Engineer: The target is a Dabb family protein from Microbacteriaceae, possibly a single domain of it.

Target sequence: MIVHNIAFKLAETDPRVRAEQTAEFARRIRDLGGKVPGLQSISVGTDVGRIADHYDLVLVSHHDSYEDLEAYQAHPLHVEVIEFGKTIVSARACVDYEVA

Starting binder: SMSPTQIFMARHYPERYRRYLALAEIVRRYLRRKGWSEEEIEEDLEEFLRDLAREAIEYDEFIERMRRLRRERGLGDNFPR

In silico complex, binder last:
């Protein structure tokens, strides 16, 4: 099993616009759940907003194999969420790890 | 023949539709390896396209909502075209 972790930092500096972008991005990511072959599960958490240098949200997804992760990433629904993310994201941090 | 959703996407969201068509081939190959029938695959692809149509409309609505919010807050337009 592969656990896919990615944290996002948004470019926006206005706190109200940034909060709306975070909520919309999180909603779009969550909507992938149950729809995409190769995606076993997905969750999204938004930062509590107490520390200024934190990233804005993190997703964690589970896939039965790396082939399933790759199929998920290439899926049209996922690609459209990535295209949305490209309009607002300034930095990403990614970790894929294996579990038994 | 094209489904109503295919016609809608080709007319109103041609770049998203072209991307969908290209990526659909990757999805077909993957699902065939997983043992899906051609009928199951095409039904799923059509459902995915309906979801993409909804997401395209929601994106346009979100962009308009953000333009309004930015005006209310005295900010510039930062969203892509």

Analyst: Every structure and effect here is computed, with outcomes drawn from comparisons of predicted interfaces rather than from measurements.

Engineer: Suppose the binder carries L23F. Would it be a poorer binder?

Analyst: Yes, it is predicted to be poorer. L23, in the binder's second helix, rests against the target's P76 and V79. Phenylalanine keeps both contacts and also reaches the target's A74, but touching more residues need not mean fitting better. The rigid ring may be too bulky for this small nonpolar patch.

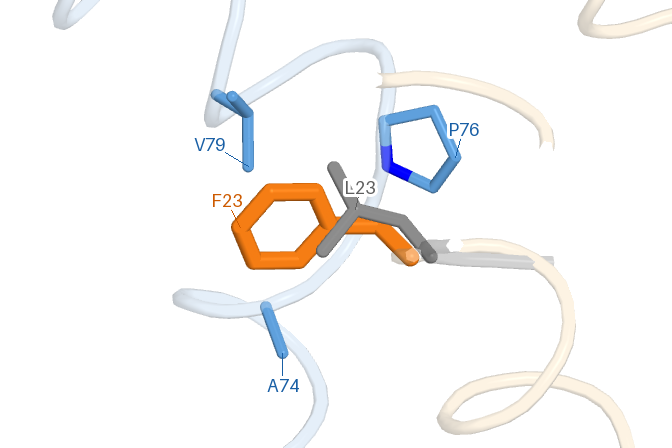
L23F beside the target's A74, P76 and V79, with the old side chain in gray, the new one in orange and target residues in blue. Here and below, any dashes link polar atoms that lie close in one sampled model; the text goes by what most predictions agree on, which may be fewer bonds.

Engineer: Does N78T strengthen the binder's hold?

Analyst: No, predicted binding stays roughly where it was. N78 lies in the loop at the binder's tail and only grazes the target's E12. Threonine makes no lasting contact, so little seems to be at stake in the exchange.

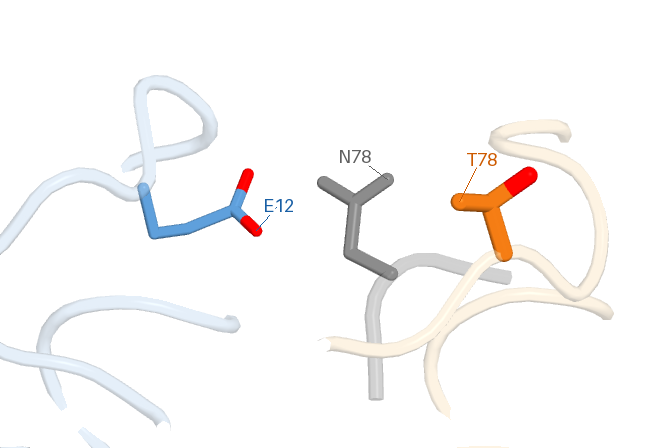
N78T shown with the target's E12.

Engineer: What is the net effect of F62L?

Analyst: A large predicted loss in binding. F62, in the binder's third helix, lies against the target's Q21, E24 and F84. With leucine there, the complex can no longer be modelled with confidence, so there are no new contacts to interpret. I infer that this site needs a broad aromatic face to meet the target's F84 and the carbon stretches of its polar neighbours.

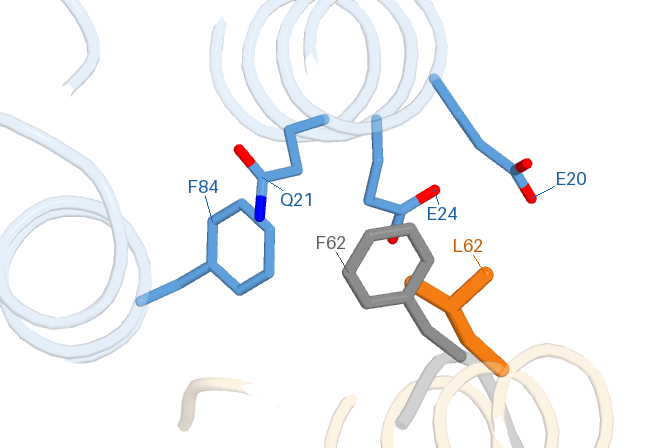
F62L shown with the target's E20, Q21, E24 and F84.

Engineer: What would you expect N78D to do to binding, if anything?

Analyst: Probably nothing, going by the prediction. Aspartate gives up asparagine's faint contact with the target's E12 and finds no steady partner. Elsewhere, the binder's F79 meets the target's I88, while the binder's R19 slips off the target's E83. With two substitutions making no clear difference, position 78 looks peripheral.

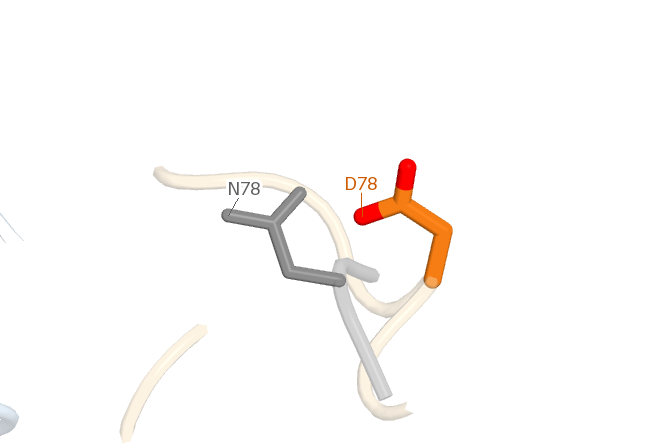
N78D, with the old binder overlaid on the new pose and no target residue near enough to draw.

Engineer: If the R19F variant were made, would it lose grip?

Analyst: Yes, its predicted grip loosens greatly. The binder's R19, in the second helix, does two jobs: it lies along the target's V79 and E83, and its charged tip forms a salt bridge with the target's E80. Phenylalanine holds none of these. The binder's F48 gains the target's K35 and L77, while the binder's R73 loses its nonpolar contact with the target's D14. This acidic stretch apparently suits a long, positive side chain.

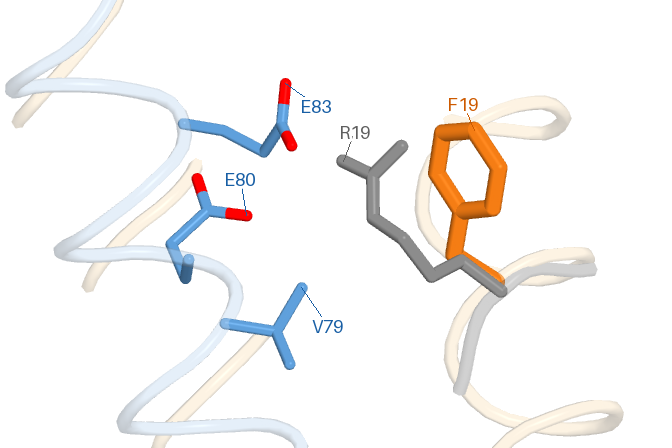
R19F shown with the target's V79, E80 and E83.

Engineer: True or false: L75R would outperform the running best.

Analyst: False, it is predicted to underperform. L75, in the binder's tail loop, leans on the target's D14. Arginine could in principle pair with that aspartate, but it settles on no target residue, and a new contact between the binder's F62 and the target's E20 does not make up for it. A compact leucine may stay seated where a flexible, charged side chain turns toward water.

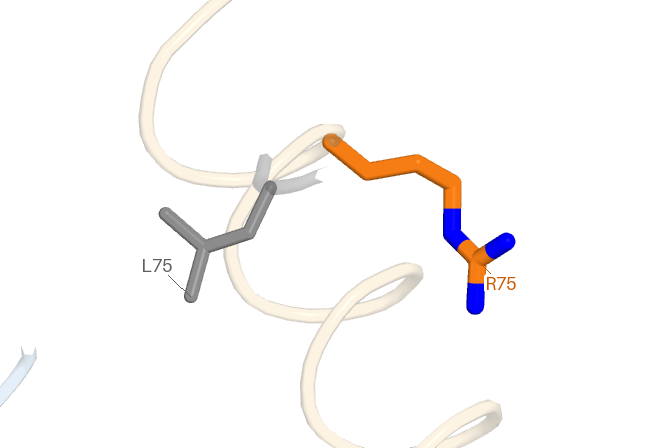
L75R, with the old binder overlaid on the new pose and no target residue within drawing range.

Engineer: Suppose L23I were present. Would the binder be poorer for it?

Analyst: Yes, far poorer in the prediction. Isoleucine touches the target's P76 and V79 just as leucine does, though the binder's nearby I26 loses the target's A74. The contacts alone hardly explain so large a drop. Isoleucine branches right beside the backbone, which might shift how this helix sits on the target.

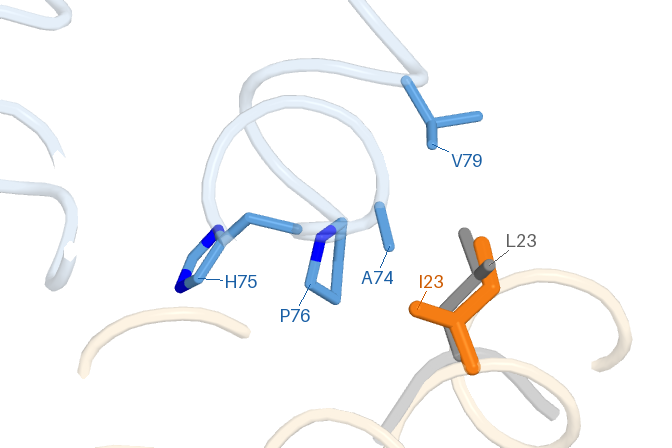
L23I shown with the target's A74, H75, P76 and V79.

Engineer: Does E55F tighten the hold on the target?

Analyst: No, the computed strength stays about level. E55, in the binder's third helix, only skims the target's R28, L77 and E80. Phenylalanine makes a firmer nonpolar contact with that L77. However, the binder's R54 now sits near the target's R27, positive beside positive, and the binder's R19 leaves the target's E83. These small changes may cancel.

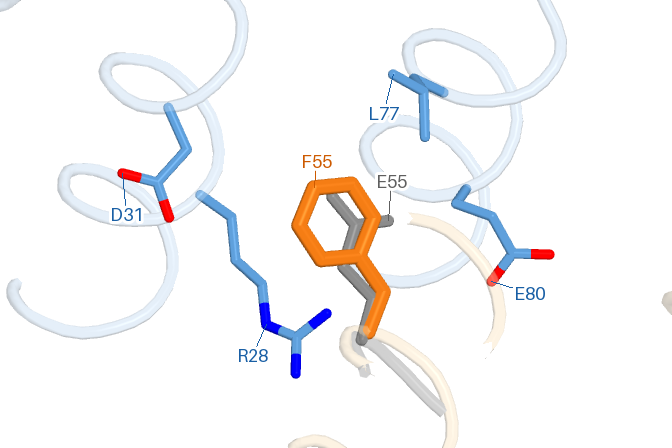
E55F shown with the target's R28, D31, L77 and E80.

Engineer: What is the net effect when the running best takes Y30I?

Analyst: A large net loss in predicted binding. The binder's Y30, in the second helix, sets its ring against the target's P37 and A71 and hydrogen bonds to the target's D68. Isoleucine is shorter, has no hydroxyl and keeps none of this. The binder's I26 and V27 also lose the target's A74 and H75, respectively, although the binder's F48 gains the target's L77. Tyrosine seems to anchor this part of the helix, but the variant cannot separate the ring's role from the hydroxyl's.

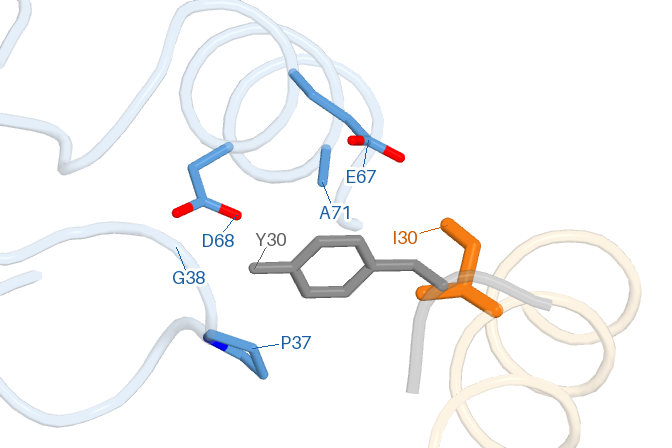
Y30I shown with the target's P37, G38, E67, D68 and A71.

Engineer: What do you expect from L23M?

Analyst: Probably no change in modelled binding. Methionine keeps leucine's contacts with the target's P76 and V79, while the binder's R19 comes away from that valine. Taken with phenylalanine and isoleucine, this suggests that shape matters at position 23. Leucine and methionine are both slim next to the backbone, and neither has a bulky ring.

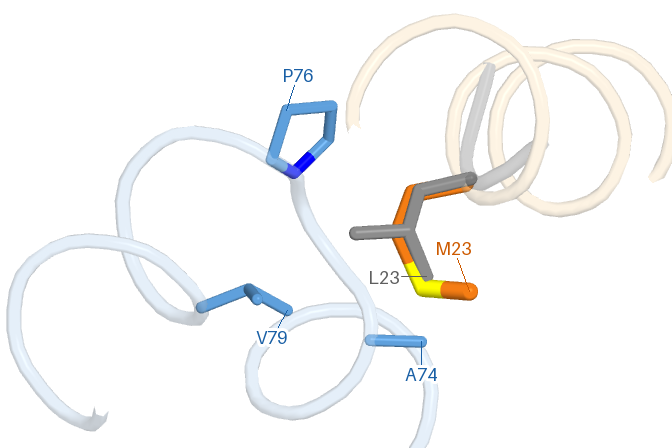
L23M shown with the target's A74, P76 and V79.

Engineer: If the L52I variant were made, would its grip loosen?

Analyst: No, its grip is predicted to tighten, and it becomes the running best. Position 52, in the binder's third helix, touches the target's P76, L77 and E80 with either residue. The added contact is between the binder's F48, one turn away, and the target's L77. That contact also appears in poorer variants, so it cannot be the whole explanation. Isoleucine may simply fit this surface more snugly, though the same swap is costly at position 23.

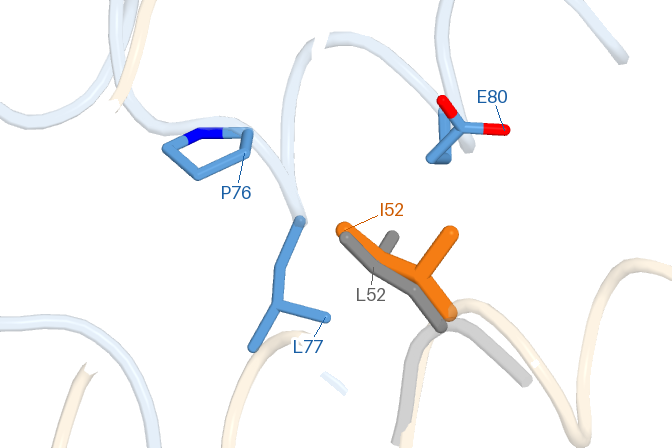
L52I shown with the target's P76, L77 and E80.

Engineer: True or false: adding R33K would beat the running best, which now carries L52I.

Analyst: False, the two are predicted to tie. The binder's R33, in the second helix, forms a salt bridge with the target's E67, and lysine preserves it. The binder's E55 also gains a hydrogen bond involving backbone with the target's R28, to no clear benefit. Either positive side chain seems to serve, and arginine stays.

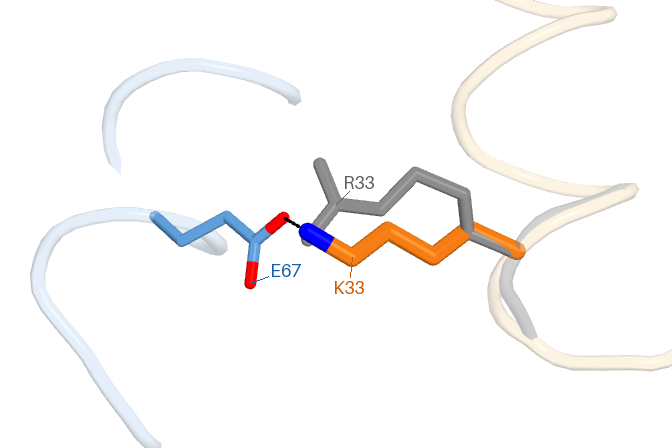
R33K shown with the target's E67.

Engineer: Suppose F48T were introduced. Would that make a poorer binder?

Analyst: No, a better one by prediction, so the running best now carries L52I/F48T. F48, in the binder's third helix, touches the target's P37, H75 and L77. The much smaller threonine keeps H75, gives up the other two and picks up the target's P76. The binder's D51 also comes to rest against the target's K35 and L77. Removing the ring may let this part of the helix settle more comfortably.

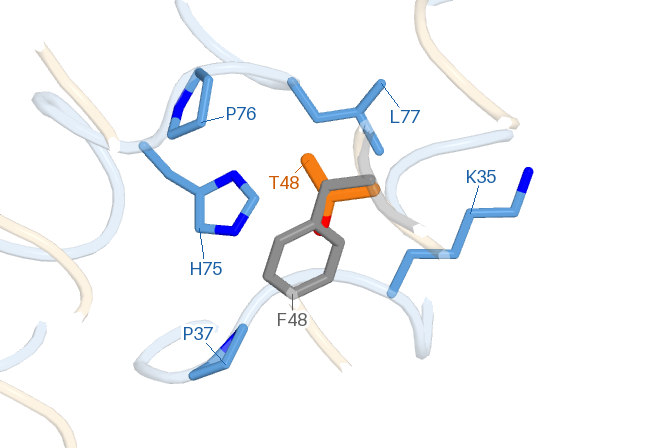
F48T shown with the target's K35, P37, H75, P76 and L77.

Engineer: Does E58W strengthen binding?

Analyst: No, predicted binding hardly moves. E58, in the binder's third helix, forms a salt bridge with the target's R27, and tryptophan lies against that arginine instead. The binder's E55 takes over the salt bridge but also nears the target's E24, another negative charge, while the binder's W36 reaches the target's P37. Having a neighbour step in may be why the glutamate can be spared.

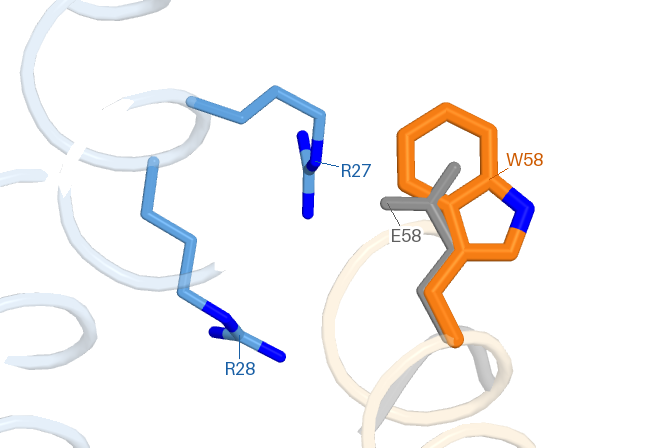
E58W shown with the target's R27 and R28.

Engineer: What is the net effect of F62Y on the running best?

Analyst: No net effect is predicted. Here the binder's F62 touches the target's E20, Q21, E24 and F84, and tyrosine keeps only the last two. The binder's M66 and L69 gain the target's V17 and E20, respectively, while the binder's R73 loses nonpolar contact with the target's D14. Since tyrosine is tolerated and leucine is not, the aromatic ring looks like the feature that matters.

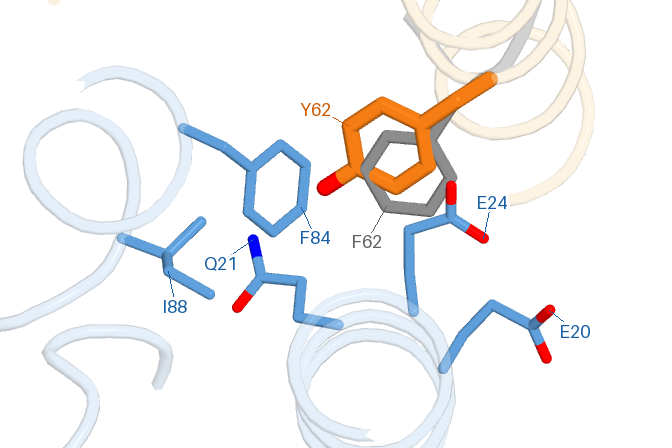
F62Y shown with the target's E20, Q21, E24, F84 and I88.

Engineer: What would you expect R50E to do, if anything?

Analyst: Probably nothing to predicted binding. Position 50 is in the binder's third helix, and neither residue there holds a steady target contact, which likely explains why reversing the charge is tolerated. Nearby, the target's L77 trades the binder's I52 for its T48, and the binder's W36 meets the target's P37.

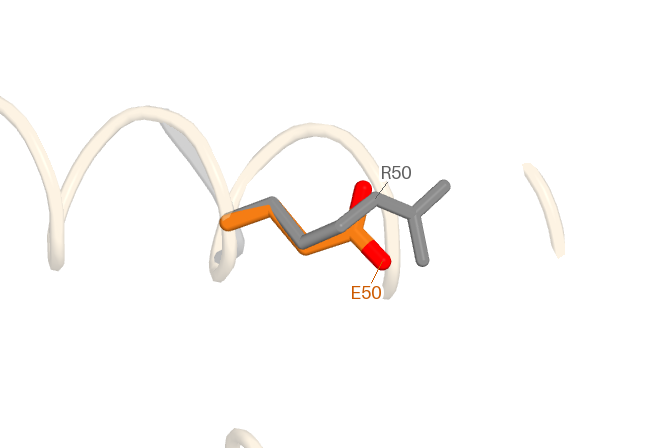
R50E, with no target residue close enough to draw.

Engineer: If the D51Y variant were made, would it lose grip?

Analyst: No, its modelled grip stays the same. D51, in the binder's third helix, lies against the target's K35 and L77. Tyrosine keeps only K35, and the binder's T48 takes up L77. The binder's R54 moves away from the like-charged K35, but the binder's E55 approaches the target's E24, so one possible repulsion replaces another. The binder's W36 again meets the target's P37, without a clear gain.

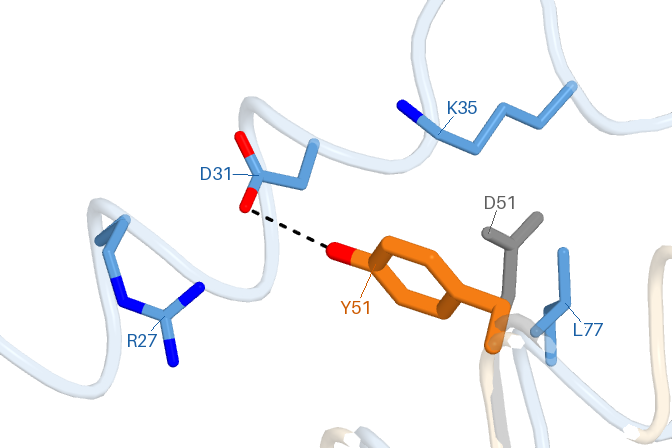
D51Y shown with the target's R27, D31, K35 and L77.

Engineer: Which design comes out best overall?

Analyst: The L52I/F48T variant, which has a confidently modelled interface and is predicted to bind better than the starting design.

Final binder: SMSPTQIFMARHYPERYRRYLALAEIVRRYLRRKGWSEEEIEEDLEETLRDIAREAIEYDEFIERMRRLRRERGLGDNFPR

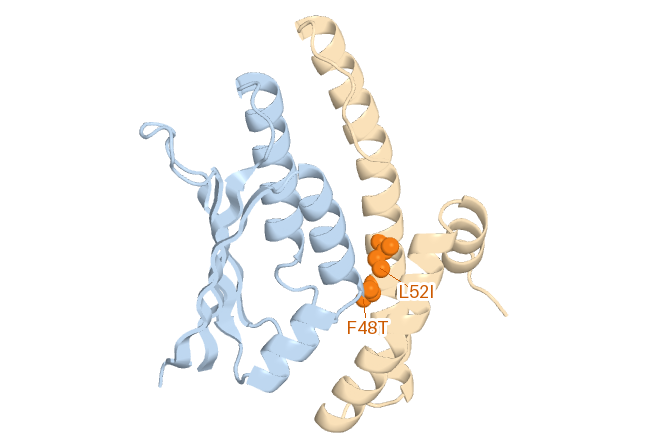
The whole final complex, with the target in pale blue, the binder in pale orange and the side chains that differ from the start as orange spheres.

Engineer: So what does this target want from a binder?

Analyst: The predictions favor a close fit around the target's H75, P76, L77 and V79. On the binder, that means leucine or methionine at 23, isoleucine over leucine at 52 and, alongside that isoleucine, threonine over phenylalanine at 48. They also favor tyrosine at 30 for the target's P37, A71 and D68, an aromatic ring at 62 for the target's E24 and F84, and leucine at 75 for the target's D14.

Positive binder side chains suit two acidic sites: arginine at 19 for the target's E80, and arginine or lysine at 33 for the target's E67. The binder's R16, K34, R70 and R73 also form modelled salt bridges, but no variant tests them directly.

The predictions argue against phenylalanine or isoleucine at 23, trading the rings at 30 and 62 for aliphatic side chains, phenylalanine at 19 and arginine at 75. Binder positions 50 and 78 tolerate the changes tried, and the aromatics tried at 51, 55 and 58 bring no predicted gain.